User: The target is a bacterial bacillithiol system oxidoreductase of the YphP/YqiW family.

Target sequence: MVMSFDSYMRDMVQPMREDLTRIGVKELLTPEQAAETLENSEGTLLLVINSVCGCAAGQCRPGVAKALQNEVKPDHLYTVFAGQEKEATAKAREYLAPYPPSSPSIALFKDGQLVHFIQRHQIEDRSADMIAGDLTDAFEKYCK

Starting minibinder: DSAIFEAMRELFRRAMIEILREEGKLTEELLEREYRMFKRYYKKMYGEEAVRALEEGFKEARNL

A model of the two together, with the target as the first chain:
């Protein structure tokens, strides 16, 4: 079977999406979905800014997967994919002000307020286990 | 030189441009690290064609 350029682009990215969807993280694919989800959210909400870059693959997504094995965790789990769903990502980032764009990154909201944020530079210098520990500490603090 | 080549080269290029936009610069160290990570991730699935595409993307990204 001969696949097109677009089919290969989709197939190359799909496993990166599935790293998160397989563990219950829901994708926000449109700016409307992002706004509906993040505007006035209640409870605790994890937002992962996904990326095709190496530290997302080696550290961010594995760290999130490990952290979500914790007994205490956020009520709602979402992701936007930077560089793929550009409009959804841009909308989601409005709720992360005043932080500049950072991919990958991981945000925790409590009752609509950003309470914990892990940026790219904090991800690329740490192992997946260290990122999982950072997230688990935040979950224990905010998600009880 | 095929669809695999063009897709892999473009995917790597997009990743490097995104880093450049967000970080303001694309250091040689970061570029080399990304190249090695992409190679590790895609070589088994797409073979040497992906590796060749990444080599071209790496060269191009040094000029971004």
């Amino acid at each position: 079977m001969v696949m097109s350029f677009d089919s290969y682009m989709r197939d190359m990215v799909q496993p990166m999406r599935e790293d998160l969807t397989r563990i219950g993280v829901k994708e926000l694919l449109t700016p409307e979905q992002a706004a509906e989800t993040l505007e006035n959210s209640e409870g605790t909400l994890l937002l992962v800014i996904n990326s095709v870059c190496g530290c997302a693959a080696g550290q961010c997504r594995p760290g999130v997967a490990k952290a979500l094995q914790n007994e205490v965790k956020p009520d709602h789990l979402y992701t936007v994919f930077a560089g793929q769903e550009k409009e959804a990502t841009a909308k989601a980032r409005e709720y992360l002000a005043p932080y500049p764009p950072s991919s990958p990154s991981i945000a925790l909201f409590k009752d609509g307020q950003l309470v914990h944020f892990i940026q790219r530079h904090q991800i690329e210098d740490r192992s997946a286990d260290m990122i999982a520990g950072d997230l688990t500490d935040a979950f224990e603090k905010y998600c009880k | 030189d095929s669809a695999i080549f063009e897709a892999m080269r473009e995917l790597f290029r997009r990743a490097m441009i995104e880093i450049l936009r967000e970080e303001g610069k694309l250091t040689e160290e970061l570029l080399e690290r990304e190249y090695r990570m992409f190679k590790r991730y895609y070589k088994k699935m797409y073979g040497e064609e992906a590796v060749r595409a990444l080599e071209e993307g790496f060269k191009e990204a040094r000029n971004l």

All structures and binding effects here are computed, not measured.

The first trial is E34R/F38S/Y42R. Binder Glu34 contacts target Cys53, Gly54 and Arg120, while Phe38 meets target Val52 and Tyr42 meets target Met12 and Met16. Is the predicted effect on binding a gain, a loss or neutral?

Advisor: A large predicted loss, with no reliable pose. Removing two aromatics and putting a positive charge beside target Arg120 may both hurt.

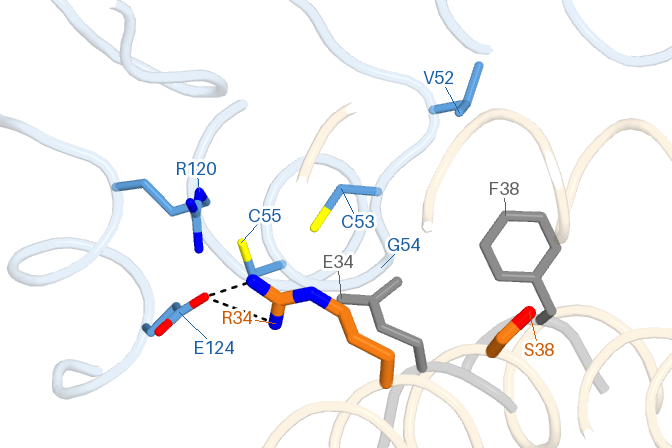
E34R/F38S near target Val52, Cys53 and Arg120, with old side chains gray, new ones orange and target residues blue. The close-ups each come from a single predicted structure, whose polar contacts are dashed; the text counts only contacts that most of the models share.

User: Binder Glu22 salt-bridges target Arg93 and hydrogen-bonds to Ser103. Would E22L/Y42T hold the target more firmly?

Advisor: No, far less firmly in the prediction. Leu22 touches the target without those polar bonds, and Thr42 loses steady contact. Either could be responsible.

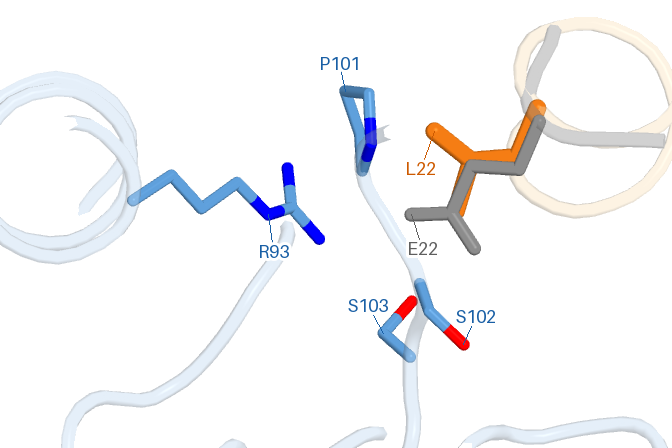
E22L near target Arg93 and Pro101 to Ser103.

User: Binder Glu6 touches target Phe5, and Leu11 sits against target Met9, Met12 and Val52. Does E6F/L11D/Y42I gain or lose affinity?

Advisor: It loses much predicted affinity, and its placement is uncertain. Burying aspartate in that greasy patch is probably costly.

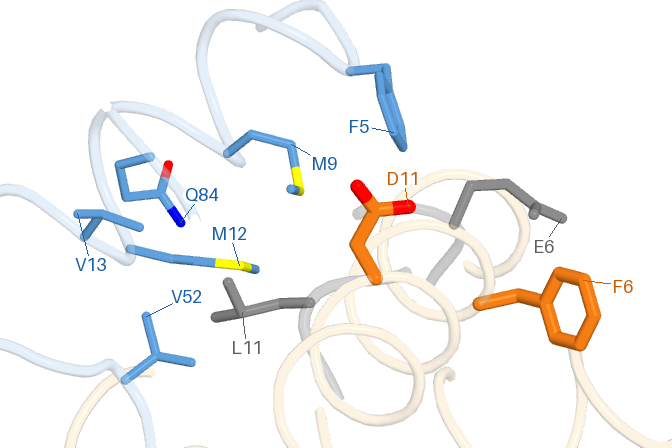
L11D/E6F, overlaid on the earlier pose, near target Phe5, Met9, Met12 and Val52.

User: Binder Ala7 nestles among target Phe5, Tyr8, Met9 and Met12, and Tyr41 meets target Met16 and Ala57. How would you label A7Y/Y41A/Y42G?

Advisor: A large predicted loss. Binder Tyr7 keeps alanine's partners, but Ala41 and Gly42 make no steady contact, suggesting the lost rings matter.

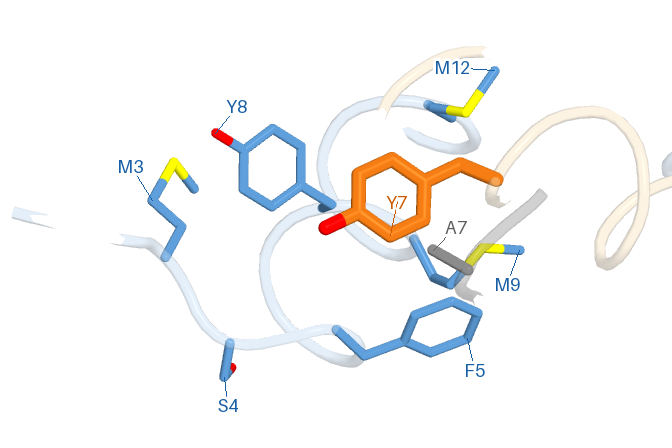
A7Y among target Phe5, Tyr8, Met9 and Met12.

User: Binder Tyr46 rests on target Tyr8 and Met12. Would A7F/L11F/Y46V grip more tightly?

Advisor: No, the modelled grip is far weaker. Both phenylalanines keep the old partners, but Val46 loses target Tyr8 and the binder shifts, perhaps through crowding.

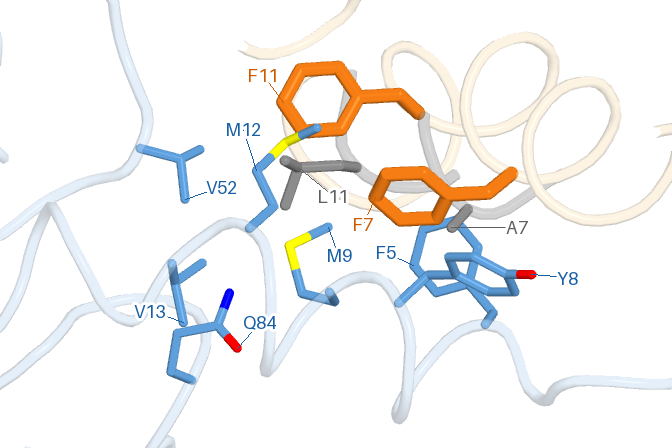
A7F/L11F near target Tyr8, Met9, Met12 and Val52.

User: Binder Ile4 touches target Tyr8, and Glu10 touches target Phe5 and Met9. What happens to affinity with I4W/E10I/F38M/Y46V?

Advisor: It is predicted to fall. Binder Trp4 and Ile10 keep those partners, Met38 moves to target Cys53, and Val46 disengages. Lost aromatic packing may contribute.

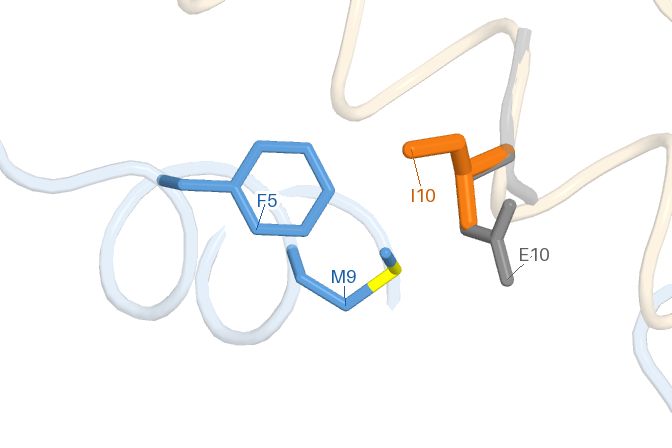
E10I beside target Phe5 and Met9.

User: E34D/Y46N changes the binder's partners for target Arg120 and Tyr8. Gain, loss or neutral?

Advisor: A large predicted loss. Asp34 still pairs with target Arg120, but Asn46 loses contact and the binder shifts. Keeping that salt bridge appears insufficient.

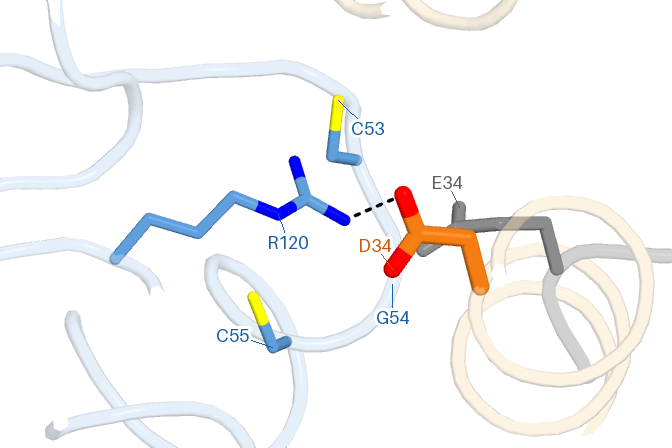
E34D near target Cys53, Gly54 and Arg120.

User: Binder Ala3 touches target Tyr8, and Glu34 pairs with target Arg120. Would A3L/E34Q hold more firmly?

Advisor: Yes, by prediction, and it becomes the current lead. Leu3 keeps target Tyr8, Gln34 hydrogen-bonds to target Glu124, and binder Glu22 picks up Arg120. A neutral amide may suit this mixed-charge area, though neither mutation is tested alone.

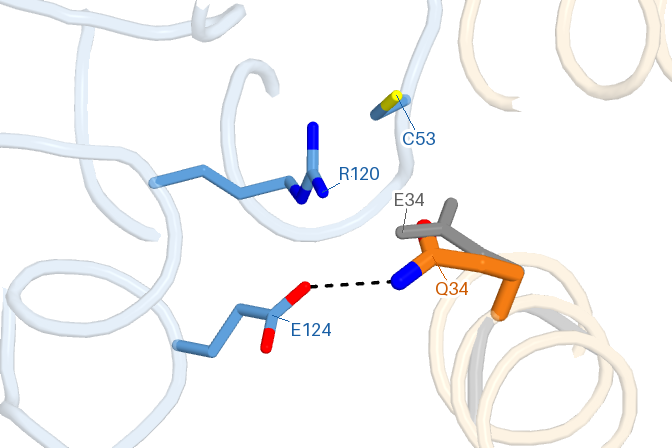
E34Q near target Cys53, Arg120 and Glu124, with the old binder overlaid on the new pose.

User: Binder Ala7 now touches target Tyr8 and Met12, while Glu23 pairs with target Arg120, which Leu30 grazes. Does A7V/E23Y/L30D gain or lose affinity against the current lead?

Advisor: Predicted affinity drops sharply. Val7 adds target contacts, but Tyr23 trades the salt bridge for a hydrogen bond to target His121's backbone, and Asp30 probably repels target Glu124.

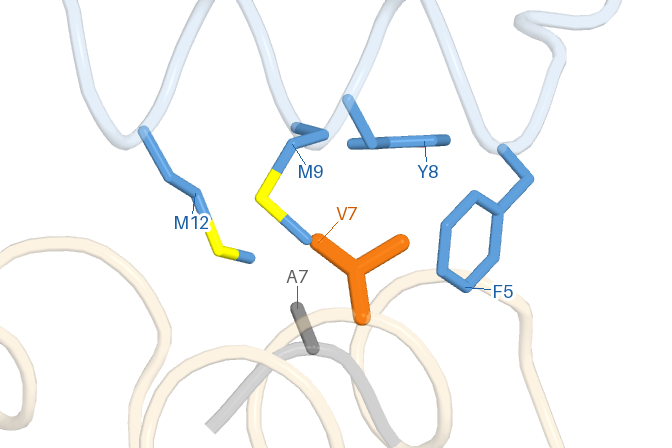
A7V among target Phe5, Tyr8, Met9 and Met12.

User: Binder Arg33 pairs with target Glu124 and Asp125, and Phe38 covers target Val52 and Cys53. Which label fits E6Y/R33K/F38R?

Advisor: A large predicted loss, without a dependable pose. Arginine may be a poor match for that nonpolar surface.

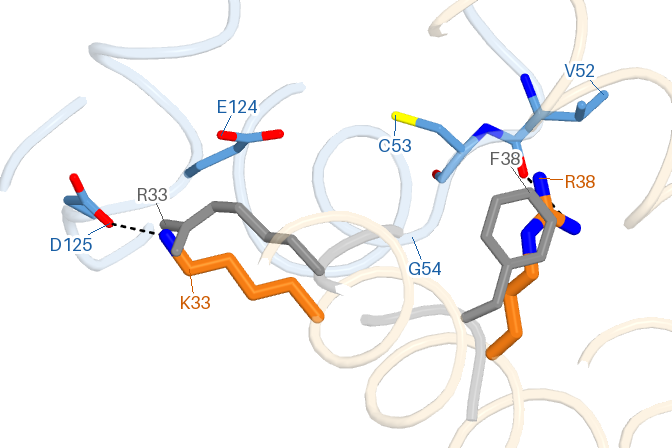
F38R/R33K near target Val52, Cys53, Glu124 and Asp125.

User: Binder Ile4 and Ala7 touch target Tyr8, Arg14 grazes target Met9, and Met37 covers target Gly54, Cys55 and Glu124. Would I4L/A7G/R14M/M37F bind more tightly?

Advisor: Yes, it is predicted to, and becomes the current lead. Met14 reaches target Val52 and Phe37 keeps methionine's partners, while Leu4 and Gly7 only skim the target. Binder Leu11 adds target Met12 and Met16, so closer hydrophobic packing may explain the combined gain.

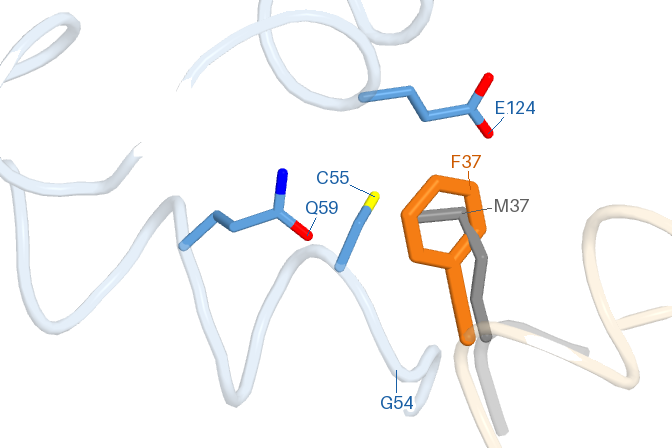
M37F near target Gly54, Cys55, Gln59 and Glu124.

User: Binder Glu6 touches target Phe5, while Glu60, on the binder's third helix, has no steady partner. Does E6R/E60D change affinity?

Advisor: Predicted affinity is about the same, so the current lead stays. Arg6 still touches target Phe5, suggesting charge matters little there.

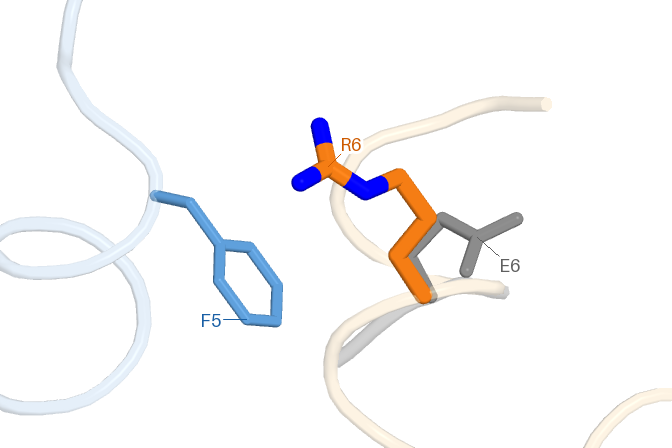
E6R beside target Phe5.

User: Binder Tyr41 now meets target Ala57 and Gly58, and Met45 has no lasting contact. Is Y41F/M45L a gain, a loss or neutral?

Advisor: Neutral in the prediction, and not carried forward. Contacts are unchanged, so the tyrosine hydroxyl seems dispensable.

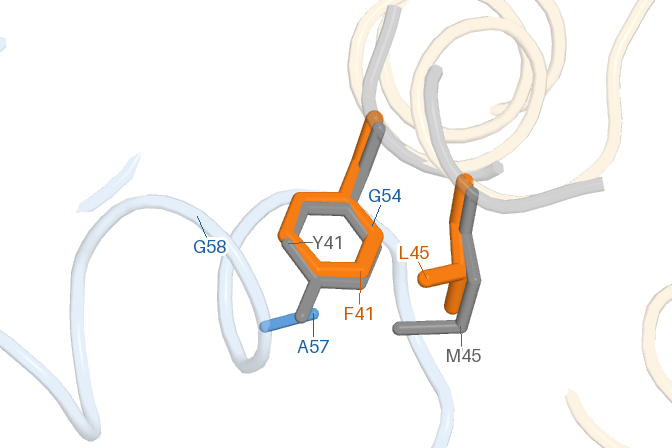
Y41F/M45L with target Gly54, Ala57 and Gly58.

User: Binder Glu18 touches target Ala82 and Gly83, Glu22 bridges target Arg93 and Arg120, and Tyr42 now only brushes the target. Would E18Y/E22Y/Y42S hold more firmly?

Advisor: No, it is expected to hold far less firmly, and no clear pose emerges. Losing binder Glu22's polar network is a plausible cause.

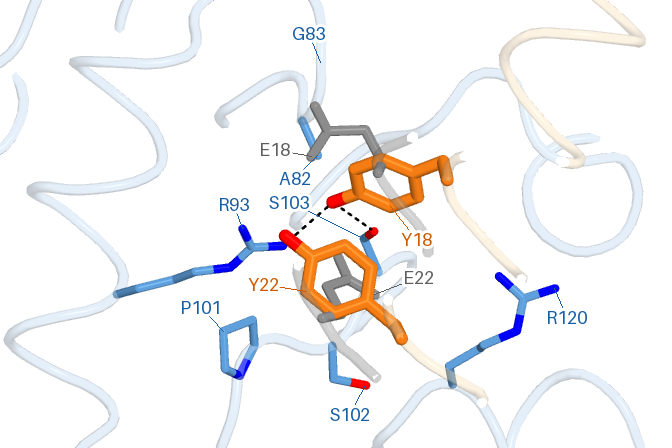
E22Y/E18Y near target Ala82, Gly83, Arg93, Ser103 and Arg120.

User: Binder Leu30, Leu31 and Met45 lack steady target contacts. Does L30E/L31I/M45K gain or lose affinity?

Advisor: It gains predicted affinity and becomes the current lead. Glu30 takes over the salt bridge to target Arg120 from binder Glu22, Ile31 stays off the interface, and Lys45 grazes target Pro15. Binder Arg33 and Gln34 add hydrogen bonds to the target backbone. Glu30 also lies near target Glu124, but may reach Arg120 better than the shorter Asp30 does, though neither substitution is isolated.

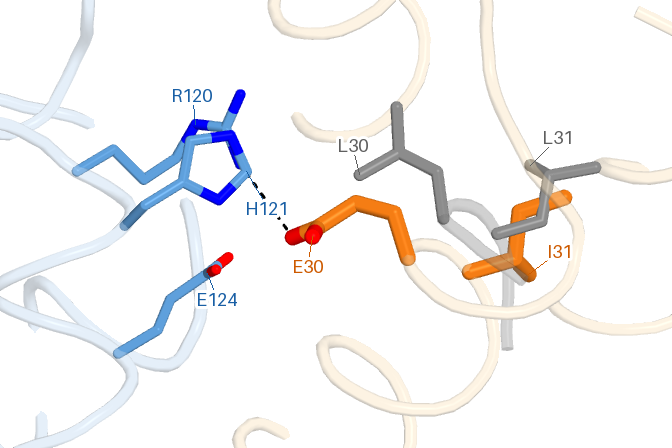
L30E/L31I with target Arg120, His121 and Glu124.

User: Binder Leu3, Glu22, Glu23 and Gln34 engage target Tyr8, Arg93, Arg120 and Glu124, respectively. How would you label L3Y/E22S/E23Y/Q34I?

Advisor: A large predicted loss, with no trustworthy placement, probably because several polar anchors go at once.

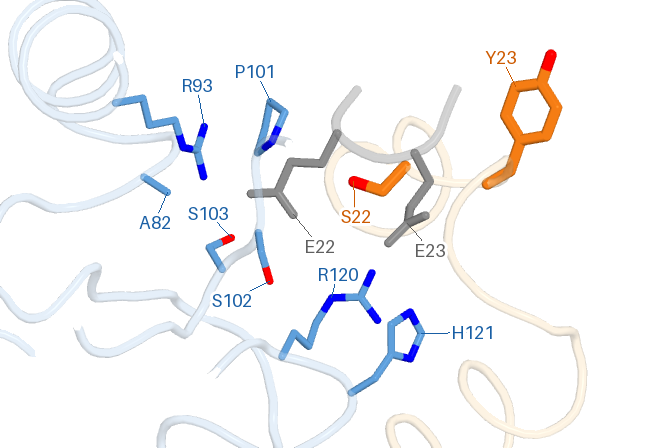
E22S/E23Y, overlaid on the earlier pose, near target Arg93, Ser103 and Arg120.

User: Binder Leu11 contacts target Met9, Met12, Met16 and Val52, and Ile19 leans on target Arg120. Would L11I/I19D/E22N grip more tightly?

Advisor: No, the predicted grip is weaker. Ile11 loses target Met16 and Asn22 keeps only target Pro101. Asp19 pairs with target Arg120, but binder Glu23 loses that pairing, so the new bridge may add little.

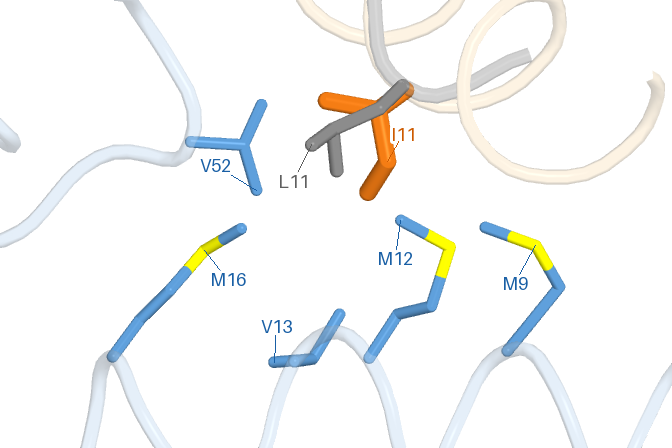
L11I among target Met9, Met12, Met16 and Val52.

User: Binder Leu3 touches target Tyr8, and Glu10 lies against target Phe5 and Met9. Does L3M/E10M gain or lose affinity?

Advisor: Predicted affinity falls steeply, and the pose is unresolved. The contacts do not explain why.

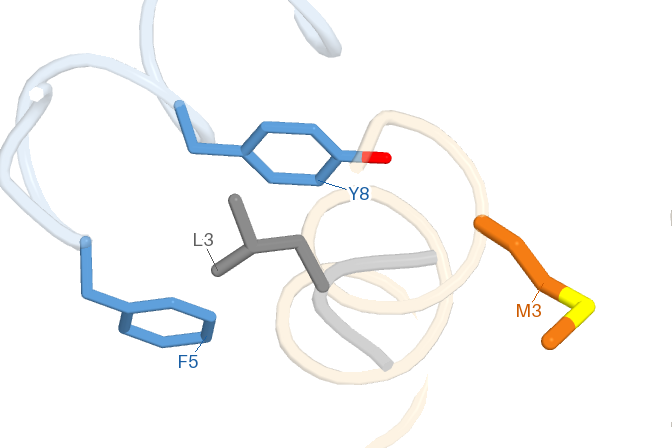
L3M, overlaid on the earlier pose, near target Phe5 and Tyr8.

User: Which design is best overall, and what does this target want?

Advisor: The best carries A3L/I4L/A7G/R14M/L30E/L31I/E34Q/M37F/M45K and is predicted to bind far better than the start, with a confidently modelled interface.

Final sequence: DSLLFEGMRELFRMAMIEILREEGKLTEEEIERQYRFFKRYYKKKYGEEAVRALEEGFKEARNL

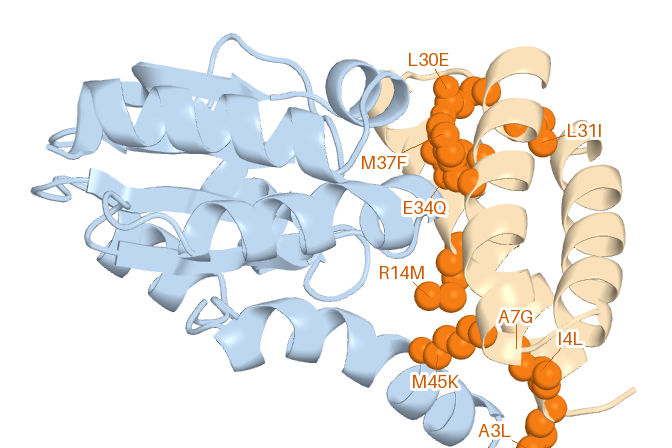
The final complex, with the target pale blue, the binder pale orange and side chains changed from the start as orange spheres.

The predictions favor a hydrophobic face on the binder's first helix, with Leu11, Met14 and Ala15 covering the patch formed by target Met9, Met12, Met16, Val52 and Cys53, and a small residue at binder position 7. On the second helix, they favor aromatics at 37, 38 and 41 against target Cys53 to Gln59.

They also favor matched polar groups: binder Glu22 for target Arg93 and Ser103, binder Glu23 and Glu30 for target Arg120, binder Arg33 for target Glu124 and Asp125, and neutral binder Gln34 beside Glu124.

They disfavor charge at binder position 11 or 38, bulk at 7, and replacing Glu22, Tyr42 or Tyr46, although those tyrosines make no firm contact in the final complex. Every trial combines mutations, so these single-position preferences remain inferences.